Editing an antibody Fv against an EthD family reductase

An arginine on one of the target's helices stood out at this site, because both CDR3 loops of the starting antibody met it, through packing, a hydrogen bond and a salt bridge. The target was an EthD family reductase from Alphaproteobacteria. All the structures and binding effects described here were predicted by computation, and none was measured.

Target sequence: MARMVIIYRKPADVEAFERHYFETHVPLVRKIPGFRKYEISRGPVAVLAGSPDVHLVATVYFDDFEAMKRGFASPEGQAAGADRRIYAPDDSGVQIFAFDDHAV

Starting Fv: VH: EVQLVQSGAEVKKPGSSVKVSCKASGYTFSTSDISWVRQAPGQGLEWMGVIGIFFDATNYAQKFQGRVTITADESTSTAYMELSSLRSEDTAVYYCARLKLWGSVYLDYWGQGTLVTVSS VL: NFMLTQPHSVSESPGKTVTISCTRSSGSINIYQVQWYQQRPGSAPTTVIYEGKKRPSGVPDRFSGSIDSSSNSASLTISGLKTEDEADYYCQSDDGAPLKLVFGGGTKLTVL

Predicted starting complex, target first:
């Protein structure tokens, strides 16, 4: 299984971020072909080490890397990617990771 | 340092095709997108399309849809733009330019340009 | 679909200040990022302003960008004009998805 993990720093306007994220962004992500699961952090994120400024952590799961690439290459995936610039316009306010799972 | 180095000038006949290369260095090729922009003599900049390297996704300006093909080769860190069915109005300097990050919309580094002349 | 409109030309004397406008025809200029590129004759464009007002490393602080929501426009301001600033200047923006970059028509800056 592969996943994309998105870490958002605290936005300048939390209410605007939350409204757009749940009303617009989440529905767009749910349209991406091939996604299996979409999870987000509930409530405040405790930062036990490292950067202290984390507002929300999101994870989108796919069957494998190729499924994830096809999903994000689709029109729906491109629309979801572009939507991020609306509610999180500062590139320094977001980290995006894509990786394959390895069972240990 | 980031560099984008393009292939040399070309002279083409109407109806033929041209393929311009853009070799990238100084960064991890797969983490940025490559856009193509052209400039006809005495005219402004015109966006042609983009390739997302990591997701292998392309997007073309409607004007060029059906005539342009943008590709990339990760093993050589090189992007390509092929324009087919050339006409005299396709005479222009063709630039490749890097979009800094995936999902970015600004072109932070530009190639030196490739003059393509279409004449009989 | 949208257009970015720039003046065709501007001129000013060395040491003075010039402002180049870029008006977006539709969609809020606050939502979509604006970039500014400088192109000297015979050279490739280079970025002088991104994300409305940020300067890349190496760009002098006499270059500044601003956004005016009421006129739906962006501006590039160059203070302390030098003869080396004589160039064409292009604004650029997008409309989200699918990704489509749009350039303004360009402004020729003459330093007299």
């Amino acid at each position: 299984m592969a996943r994309m993990v998105i870490i958002y720093r605290k936005p300048a306007d939390v209410e605007a971020f939350e409204r757009h994220y749940f009303e617009t962004h989440v529905p767009l992500v749910r349209k991406i072909p091939g996604f299996r699961k979409y999870e987000i952090s509930r409530g405040p994120v405790a930062v036990l080490a490292g950067s202290p400024d984390v507002h929300l952590v999101a994870t989108v799961y796919f069957d494998d890397f190729e499924a994830m690439k096809r999903g994000f290459a689709s029109p729906e995936g491109q629309a979801a990617g572009a939507d991020r610039r609306i509610y999180a316009p500062d590139d320094s306010g977001v980290q995006i990771f894509a990786f394959d799972d390895h069972a240990v | 340092e980031v560099q984008l180095v393009q292939s040399g000038a070309e002279v083409k006949k109407p109806g033929s095709s041209v393929k311009v290369s853009c070799k990238a260095s100084g960064y991890t090729f797969s983490t940025s997108d490559i856009s193509w922009v052209r400039q006809a003599p005495g005219q402004g900049l015109e966006w042609m399309g983009v390739i997302g390297i990591f997701f292998d996704a392309t997007n073309y300006a409607q004007k060029f849809q059906g005539r342009v093909t943008i590709t990339a080769d990760e093993s050589t860190s090189t992007a390509y733009m092929e324009l087919s069915s050339l006409r005299s109005e396709d005479t222009a300097v063709y630039y490749c330019a890097r979009l800094k990050l995936w999902g970015s919309v600004y072109l932070d580094y530009w190639g030196q340009g490739t003059l393509v002349t279409v004449s009989s | 679909n949208f257009m970015l409109t720039q003046p065709h030309s501007v001129s000013e004397s060395p040491g003075k200040t010039v402002t180049i406008s870029c008006t977006r025809s539709s969609g809020s200029i606050n939502i979509y990022q604006v970039q500014w590129y400088q192109q000297r004759p015979g050279s490739a464009p280079t970025t002088v302003i991104y994300e409305g007002k940020k300067r890349p490393s190496g760009v002098p602080d006499r270059f500044s960008g601003s956004i005016d929501s009421s006129s739906n426009s962006a501006s590039l301001t160059i203070s302390g004009l030098k003869t080396e600033d004589e160039a064409d200047y292009y604004c650029q923006s997008d409309d989200g998805a699918p990704l489509k970059l749009v350039f303004g028509g360009g402004t020729k800056l003459t330093v007299l």

Numbering is sequential along each chain. Antibody residues are marked heavy or light, and the rest belong to the target.

That arginine was Arg85. Heavy Val105 lay against it, the backbone of heavy Gly103 hydrogen-bonded to it, and light Asp94 paired with its charge. Nearby, three aromatics covered a largely hydrophobic surface of helix and strand: heavy Phe54 on Phe65 and Ala98, heavy Phe55 on Met4, Lys69 and Phe72, and heavy Trp102 on Phe72 and Ile96. Heavy Ala57 met Ala73, heavy Leu101 met Asp91, and light Ala97 met Ala79. Light Lys54 formed a salt bridge with Asp90, while light Glu51 sat near the like charges of Asp90 and Asp91. A script made each variant from the best design so far, called the baseline.

1. Heavy F55W and A57F in CDR-H2, together with heavy W102V in CDR-H3, ranked lower than the starting design. The larger CDR-H2 rings kept the old contacts, and heavy Trp55 added Met68. Heavy Val102, however, gave up Phe72 and Ile96 and only grazed Arg84, Asp91 and Val94. Asp91 lost its packing with heavy Leu101 and gained a bond to the heavy Gly103 backbone. Valine was probably too short to replace the indole, though the three edits were not separated. None was kept.

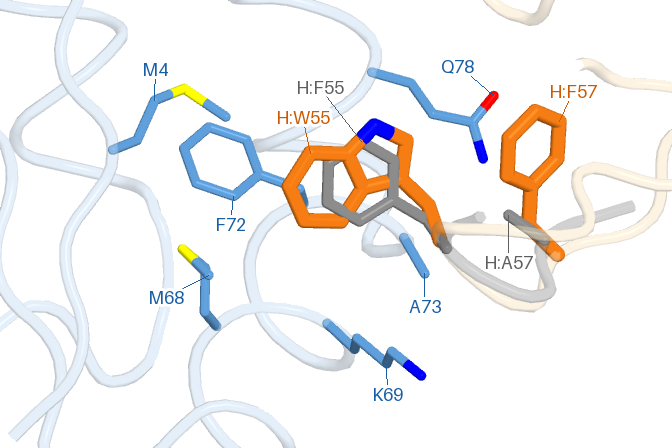
Heavy F55W and A57F are shown with Met4, Met68, Lys69, Phe72 and Ala73, with old side chains gray, new ones orange and target residues blue. Dashes in these pictures mark polar contacts in a single prediction; the description keeps to bonds found in a majority of the models.

2. Light K100S, in CDR-L3, left computed binding about where it was. Neither lysine nor serine made a lasting contact with the target, so removing the charge apparently cost the interface nothing. The baseline stood.

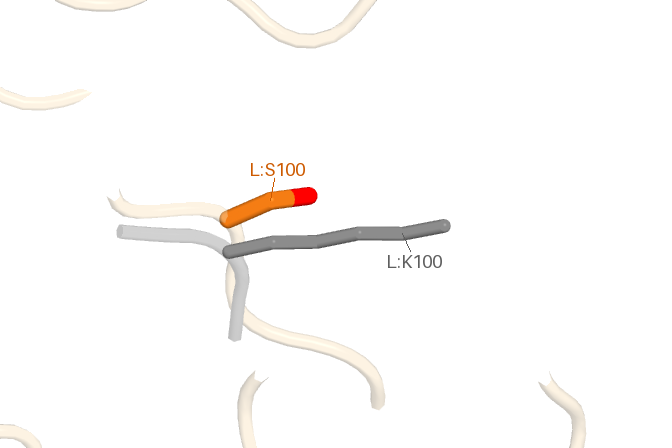
Light K100S is shown with no target residue near enough to draw.

3. Heavy L101I and W102R with light A97P were predicted to impair binding severely. The original residues had rested on Asp91, on Phe72 and Ile96, and on Ala79, respectively. The variant could not be placed reliably on the target, so its new contacts were unknown. Putting a charged arginine where an indole had covered hydrophobic side chains was a plausible cause, but only an inference. The edits were discarded.

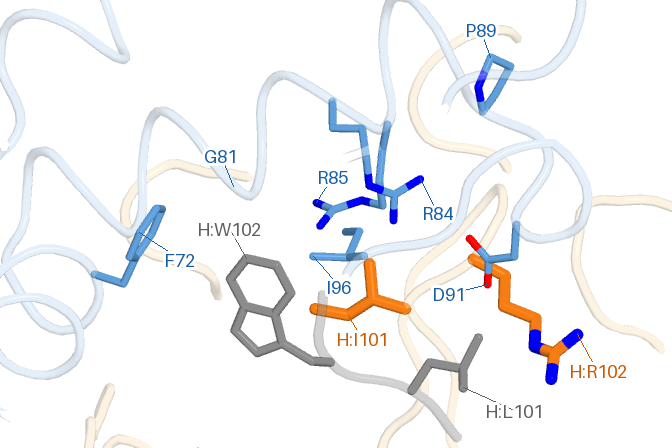
Heavy W102R and L101I are laid onto the earlier design's pose, beside Phe72, Arg84, Arg85, Asp91 and Ile96.

4. With heavy V105T, light Q33N and light G96Y, computed binding went down. Heavy Thr105 only brushed Arg85, where valine had packed. In CDR-L1, light Asn33 remained marginal, near Arg85 as well as Pro89. In CDR-L3, light Tyr96 settled against Ala82 and Ile86, whereas glycine had scarcely reached Ala82 and Arg85. The added packing thus brought no net benefit, and the contacts did not single out a culprit. The starting design remained the baseline.

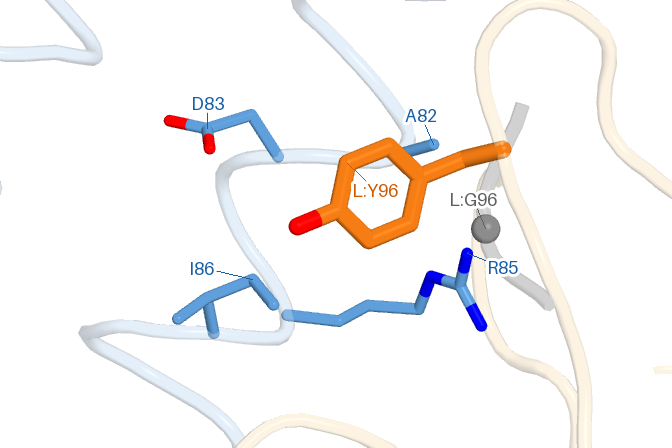
Light G96Y is shown with Ala82, Asp83, Arg85 and Ile86.

5. Light I31K, in CDR-L1, ranked higher. The residue itself merely traded a glancing contact with Ile86 for one with Arg85. The clearer changes lay elsewhere: heavy Ser104 hydrogen-bonded to Asp91, and light Glu51 packed against Asp90 and bonded to the Asp91 backbone. Lysine may have suited this peripheral position better than a hydrophobic side chain, or eased the crowding of negative charge nearby. The edit was carried forward.

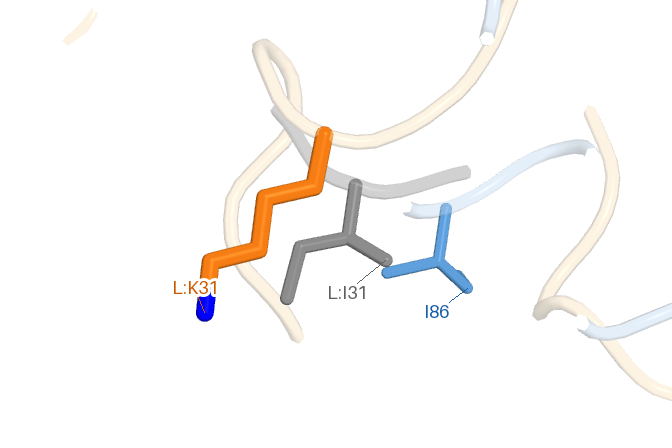
Light I31K is shown beside Ile86.

6. Heavy G52Q, in CDR-H2, was predicted to improve binding. Glycine had made no stable contact, whereas glutamine reached Gln78 and hydrogen-bonded to it. Elsewhere, heavy Ser104 switched its bond from Asp91 to Asp90, and light Lys54 gained packing and a salt bridge with Asp91. Light Gln33 lost a bond to the Pro89 backbone, and light Glu51 came off Asp90. The simplest reading was that a long, neutral amide had found a matching partner on the helix. This variant became the baseline.

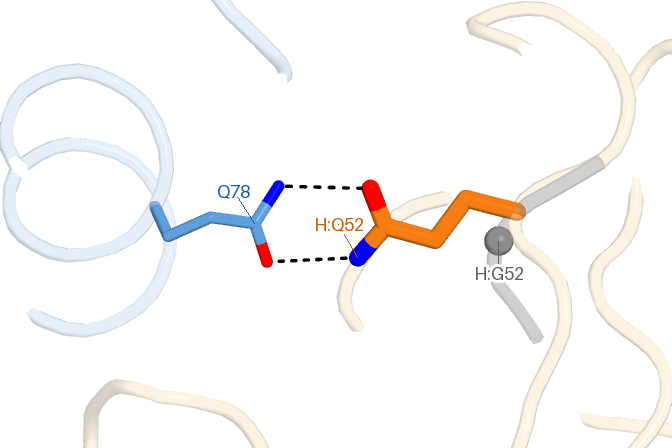
Heavy G52Q is shown with Gln78.

7. Light A97P, in CDR-L3, ranked about level with the baseline. Alanine had been lying against Gln78 and Ala79, and proline kept only Ala79. Light Gln33 regained its bond to Pro89, while the links from heavy Ser104 to Asp90 and from light Lys54 to Asp91 disappeared. The loop seemed to accept the rigid ring without profiting from it, and the edit was not adopted.

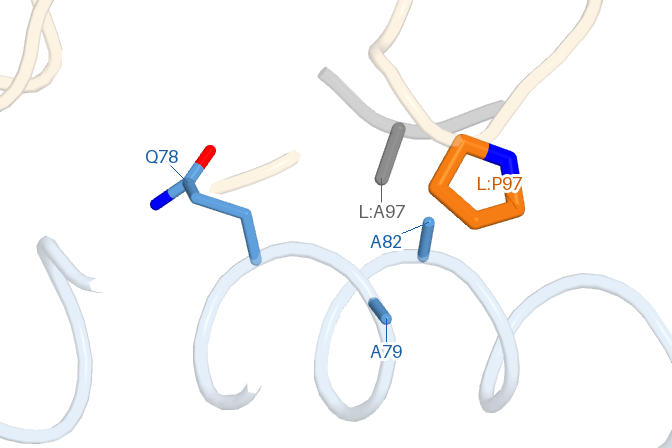
Light A97P is shown with Gln78, Ala79 and Ala82.

8. Heavy G103Y, in CDR-H3, was expected neither to help nor to hurt. Tyrosine preserved glycine's backbone bond to Arg85, packed against Gln78, Gly81 and Ala82, and hydrogen-bonded to Gln78 and the backbones of Phe72 and Gly77. Heavy Leu101 returned to Asp91 and light Gln33 to Pro89, while light Lys54 moved from Asp91 to Asp90 and heavy Ser104 lost Asp90. The contacts did not explain why so much new interaction yielded no gain. The baseline kept its glycine.

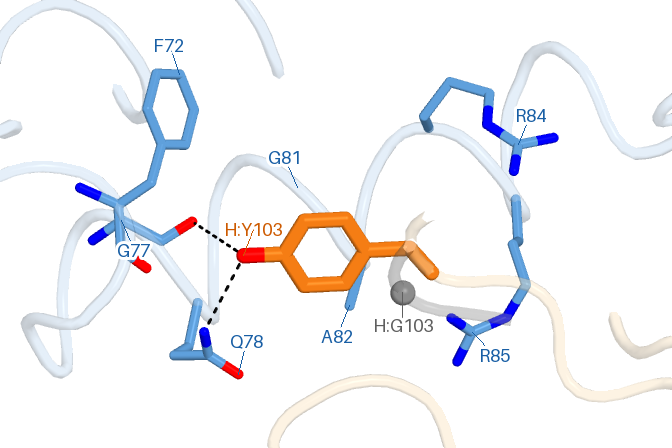
Heavy G103Y is shown among Phe72, Gly77, Gln78, Gly81, Ala82 and Arg85.

9. Heavy G103W made no appreciable difference to computed binding. The backbone still bonded to Arg85, and the indole lay against Phe72, Gly81 and Ala82, but the pose shifted and heavy Trp102 lost Phe72. Heavy Leu101 and light Gln33 again picked up Asp91 and Pro89, while heavy Ser104 lost its Asp90 bond and light Lys54 its Asp91 packing. One tryptophan appeared to displace the other from Phe72, perhaps an even exchange. The baseline was unchanged.

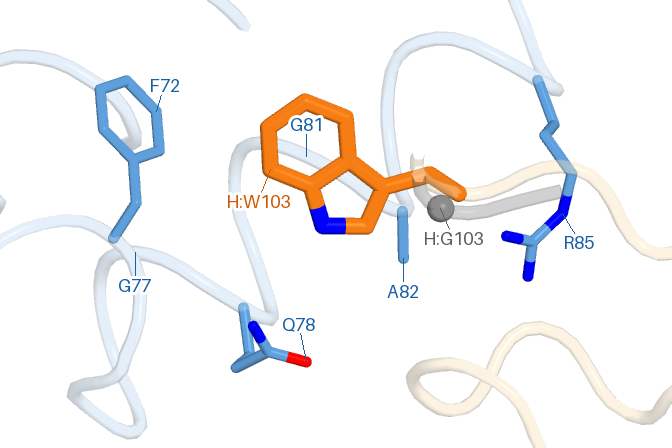
Heavy G103W is shown with Phe72, Gln78, Gly81, Ala82 and Arg85.

10. Heavy V105L and light D94E together sent computed binding up. Leucine packed against Arg85 as valine had, but light Glu94 lost the aspartate's salt bridge and found no steady partner. Heavy Ser104 exchanged its Asp90 bond for one from its backbone to Asp91, and light Lys54 let go of Asp91. The new backbone bond may have contributed, although the contacts gave no clear account of a gain made while losing two salt bridges. Both edits entered the baseline, with neither tested alone.

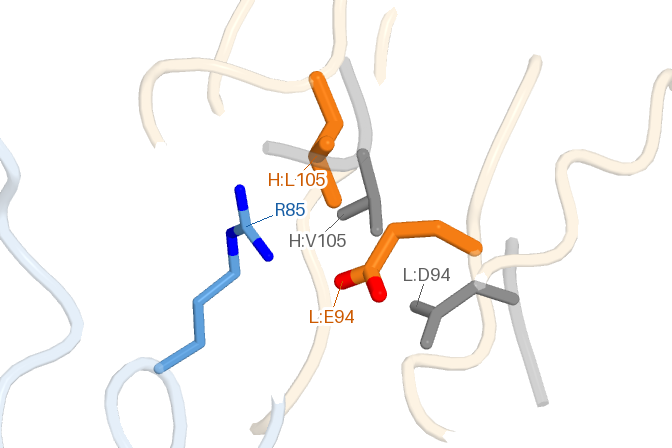
Heavy V105L and light D94E are shown around Arg85.

11. Heavy Q52T with heavy L105Y ranked far lower. Threonine lost the hydrogen bond to Gln78 and made no lasting contact in its place. Tyrosine stayed on Arg85 and added Ala82, but the heavy Ser104 backbone bond to Asp91 was lost. Too little reach at heavy 52, too much bulk at heavy 105, or both could have been responsible. Neither edit was retained.

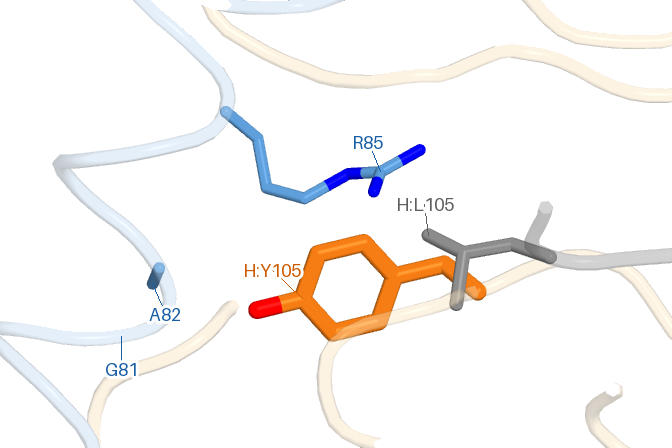
Heavy L105Y is shown with Gly81, Ala82 and Arg85.

12. Heavy D33E, heavy L105V and light A97P were expected to help as a set. In CDR-H1, neither acid at heavy 33 contacted the target consistently, and the restored heavy Val105 packed against Arg85 just as leucine had. Light Pro97 sat against Ala79 and Ala82, which alanine had only skimmed in this baseline. A compact nonpolar ring suits such a helix face, but the same edit had been neutral in variant 7, so any benefit from it probably depended on the surrounding changes. All three edits were carried forward.

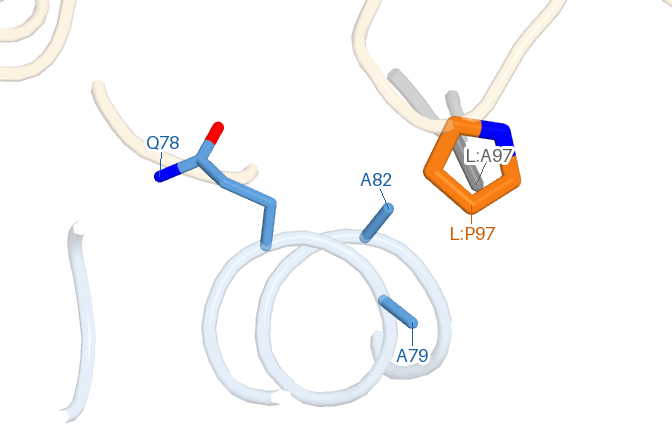
Light A97P is shown beside Gln78, Ala79 and Ala82.

13. With heavy Q52S, computed binding went down sharply. Serine lost the bond to Gln78, and no other contact changed. This single edit isolated the position and suggested that polarity was not enough, since a hydroxyl so near the backbone could not span the gap. Glutamine stayed.

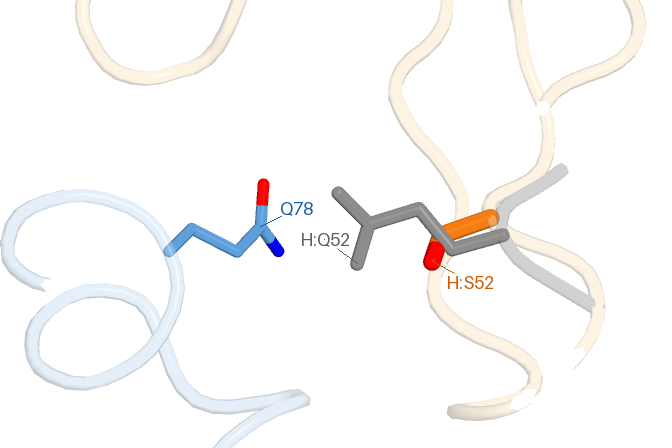
Heavy Q52S is shown with Gln78.

14. Heavy V105P ranked about the same as the baseline. Proline made only light contact with Arg85, where valine had packed. Close packing here was apparently dispensable, or else a stiffer loop made up for its loss. Valine was retained.

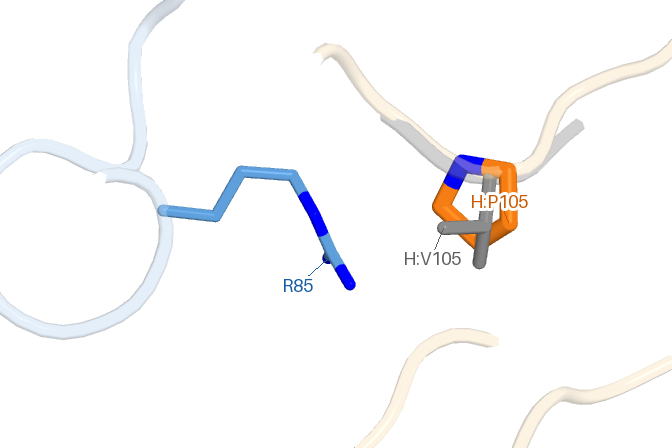
Heavy V105P is shown next to Arg85.

15. Heavy G103S was predicted to leave binding essentially unchanged. In this baseline, glycine only grazed Arg84, Arg85 and Asp91. Serine hydrogen-bonded to Asp91, but the neighbouring heavy Ser104 lost its backbone bond to the same residue. One bond seemed simply to replace another, and the edit was not kept.

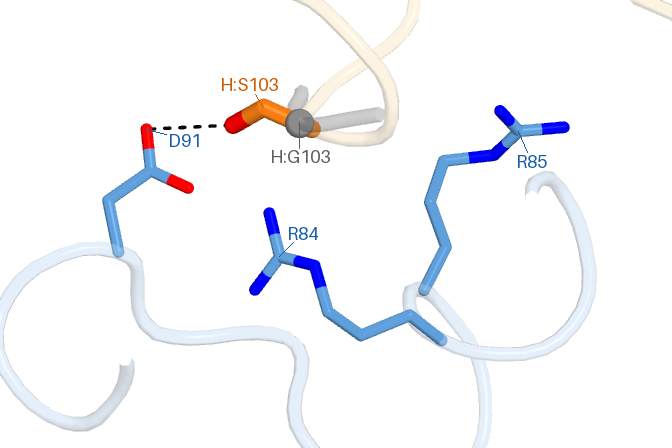
Heavy G103S is shown with Arg84, Arg85 and Asp91.

16. Heavy Q52R was expected to hurt binding badly. Arginine reached Gln78 but lay against it without glutamine's hydrogen bond. Heavy Asn59 bonded to Gln78 instead and light Lys54 paired with Asp90, while heavy Ser104 lost its backbone bond to Asp91. Length alone did not appear sufficient, and the bulkier, charged guanidinium probably fitted less well than the amide. The baseline held.

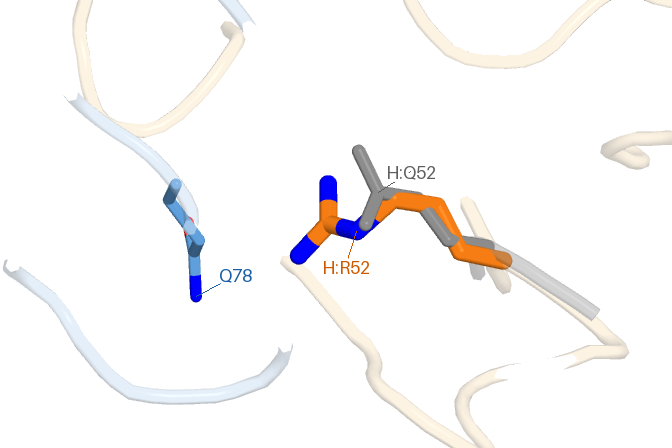
Heavy Q52R is shown beside Gln78.

The best design overall was variant 12, which ranked far higher than the start and had a confidently predicted interface. It carried heavy D33E and G52Q and light I31K, D94E and A97P, with heavy 105 back at valine.

Final Fv: VH: EVQLVQSGAEVKKPGSSVKVSCKASGYTFSTSEISWVRQAPGQGLEWMGVIQIFFDATNYAQKFQGRVTITADESTSTAYMELSSLRSEDTAVYYCARLKLWGSVYLDYWGQGTLVTVSS VL: NFMLTQPHSVSESPGKTVTISCTRSSGSINKYQVQWYQQRPGSAPTTVIYEGKKRPSGVPDRFSGSIDSSSNSASLTISGLKTEDEADYYCQSEDGPPLKLVFGGGTKLTVL

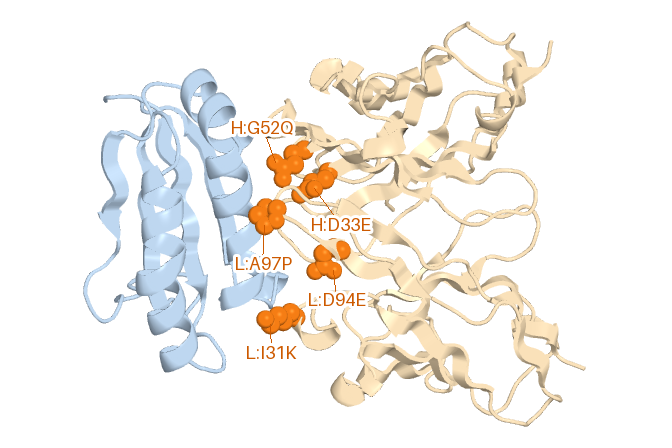
The whole final complex is shown with the target pale blue, the binder pale orange and the side chains that differ from the start as orange spheres.

The predictions favored a binder that covered the target's hydrophobic surface with heavy-chain aromatics. In the final model, heavy Phe54 lay on Phe65, Lys69 and Ala98, and heavy Phe55 on Met4, Lys69 and Phe72, with heavy Ala57 against Ala73. Heavy Trp102 covered Met4, Phe72, Gly81 and Ile96 and bonded through its backbone to Arg84. Variants with a small or charged residue in its place ranked lower, though both carried other edits. The clearest single preference was for glutamine at heavy 52, long enough to reach Gln78 and able to hydrogen-bond to it. Short hydroxyl side chains and arginine were the things to avoid there.

Around that core, the predictions favored lysine at light 31 and accepted a modest nonpolar residue at heavy 105 beside Arg85. The best combination also placed light Pro97 over Ala79 and Ala82 and the heavy Ser104 backbone on Asp91. Glycine sufficed at heavy 103, where added contacts brought no predicted gain, and the best design did without the starting salt bridges to Arg85 and Asp90.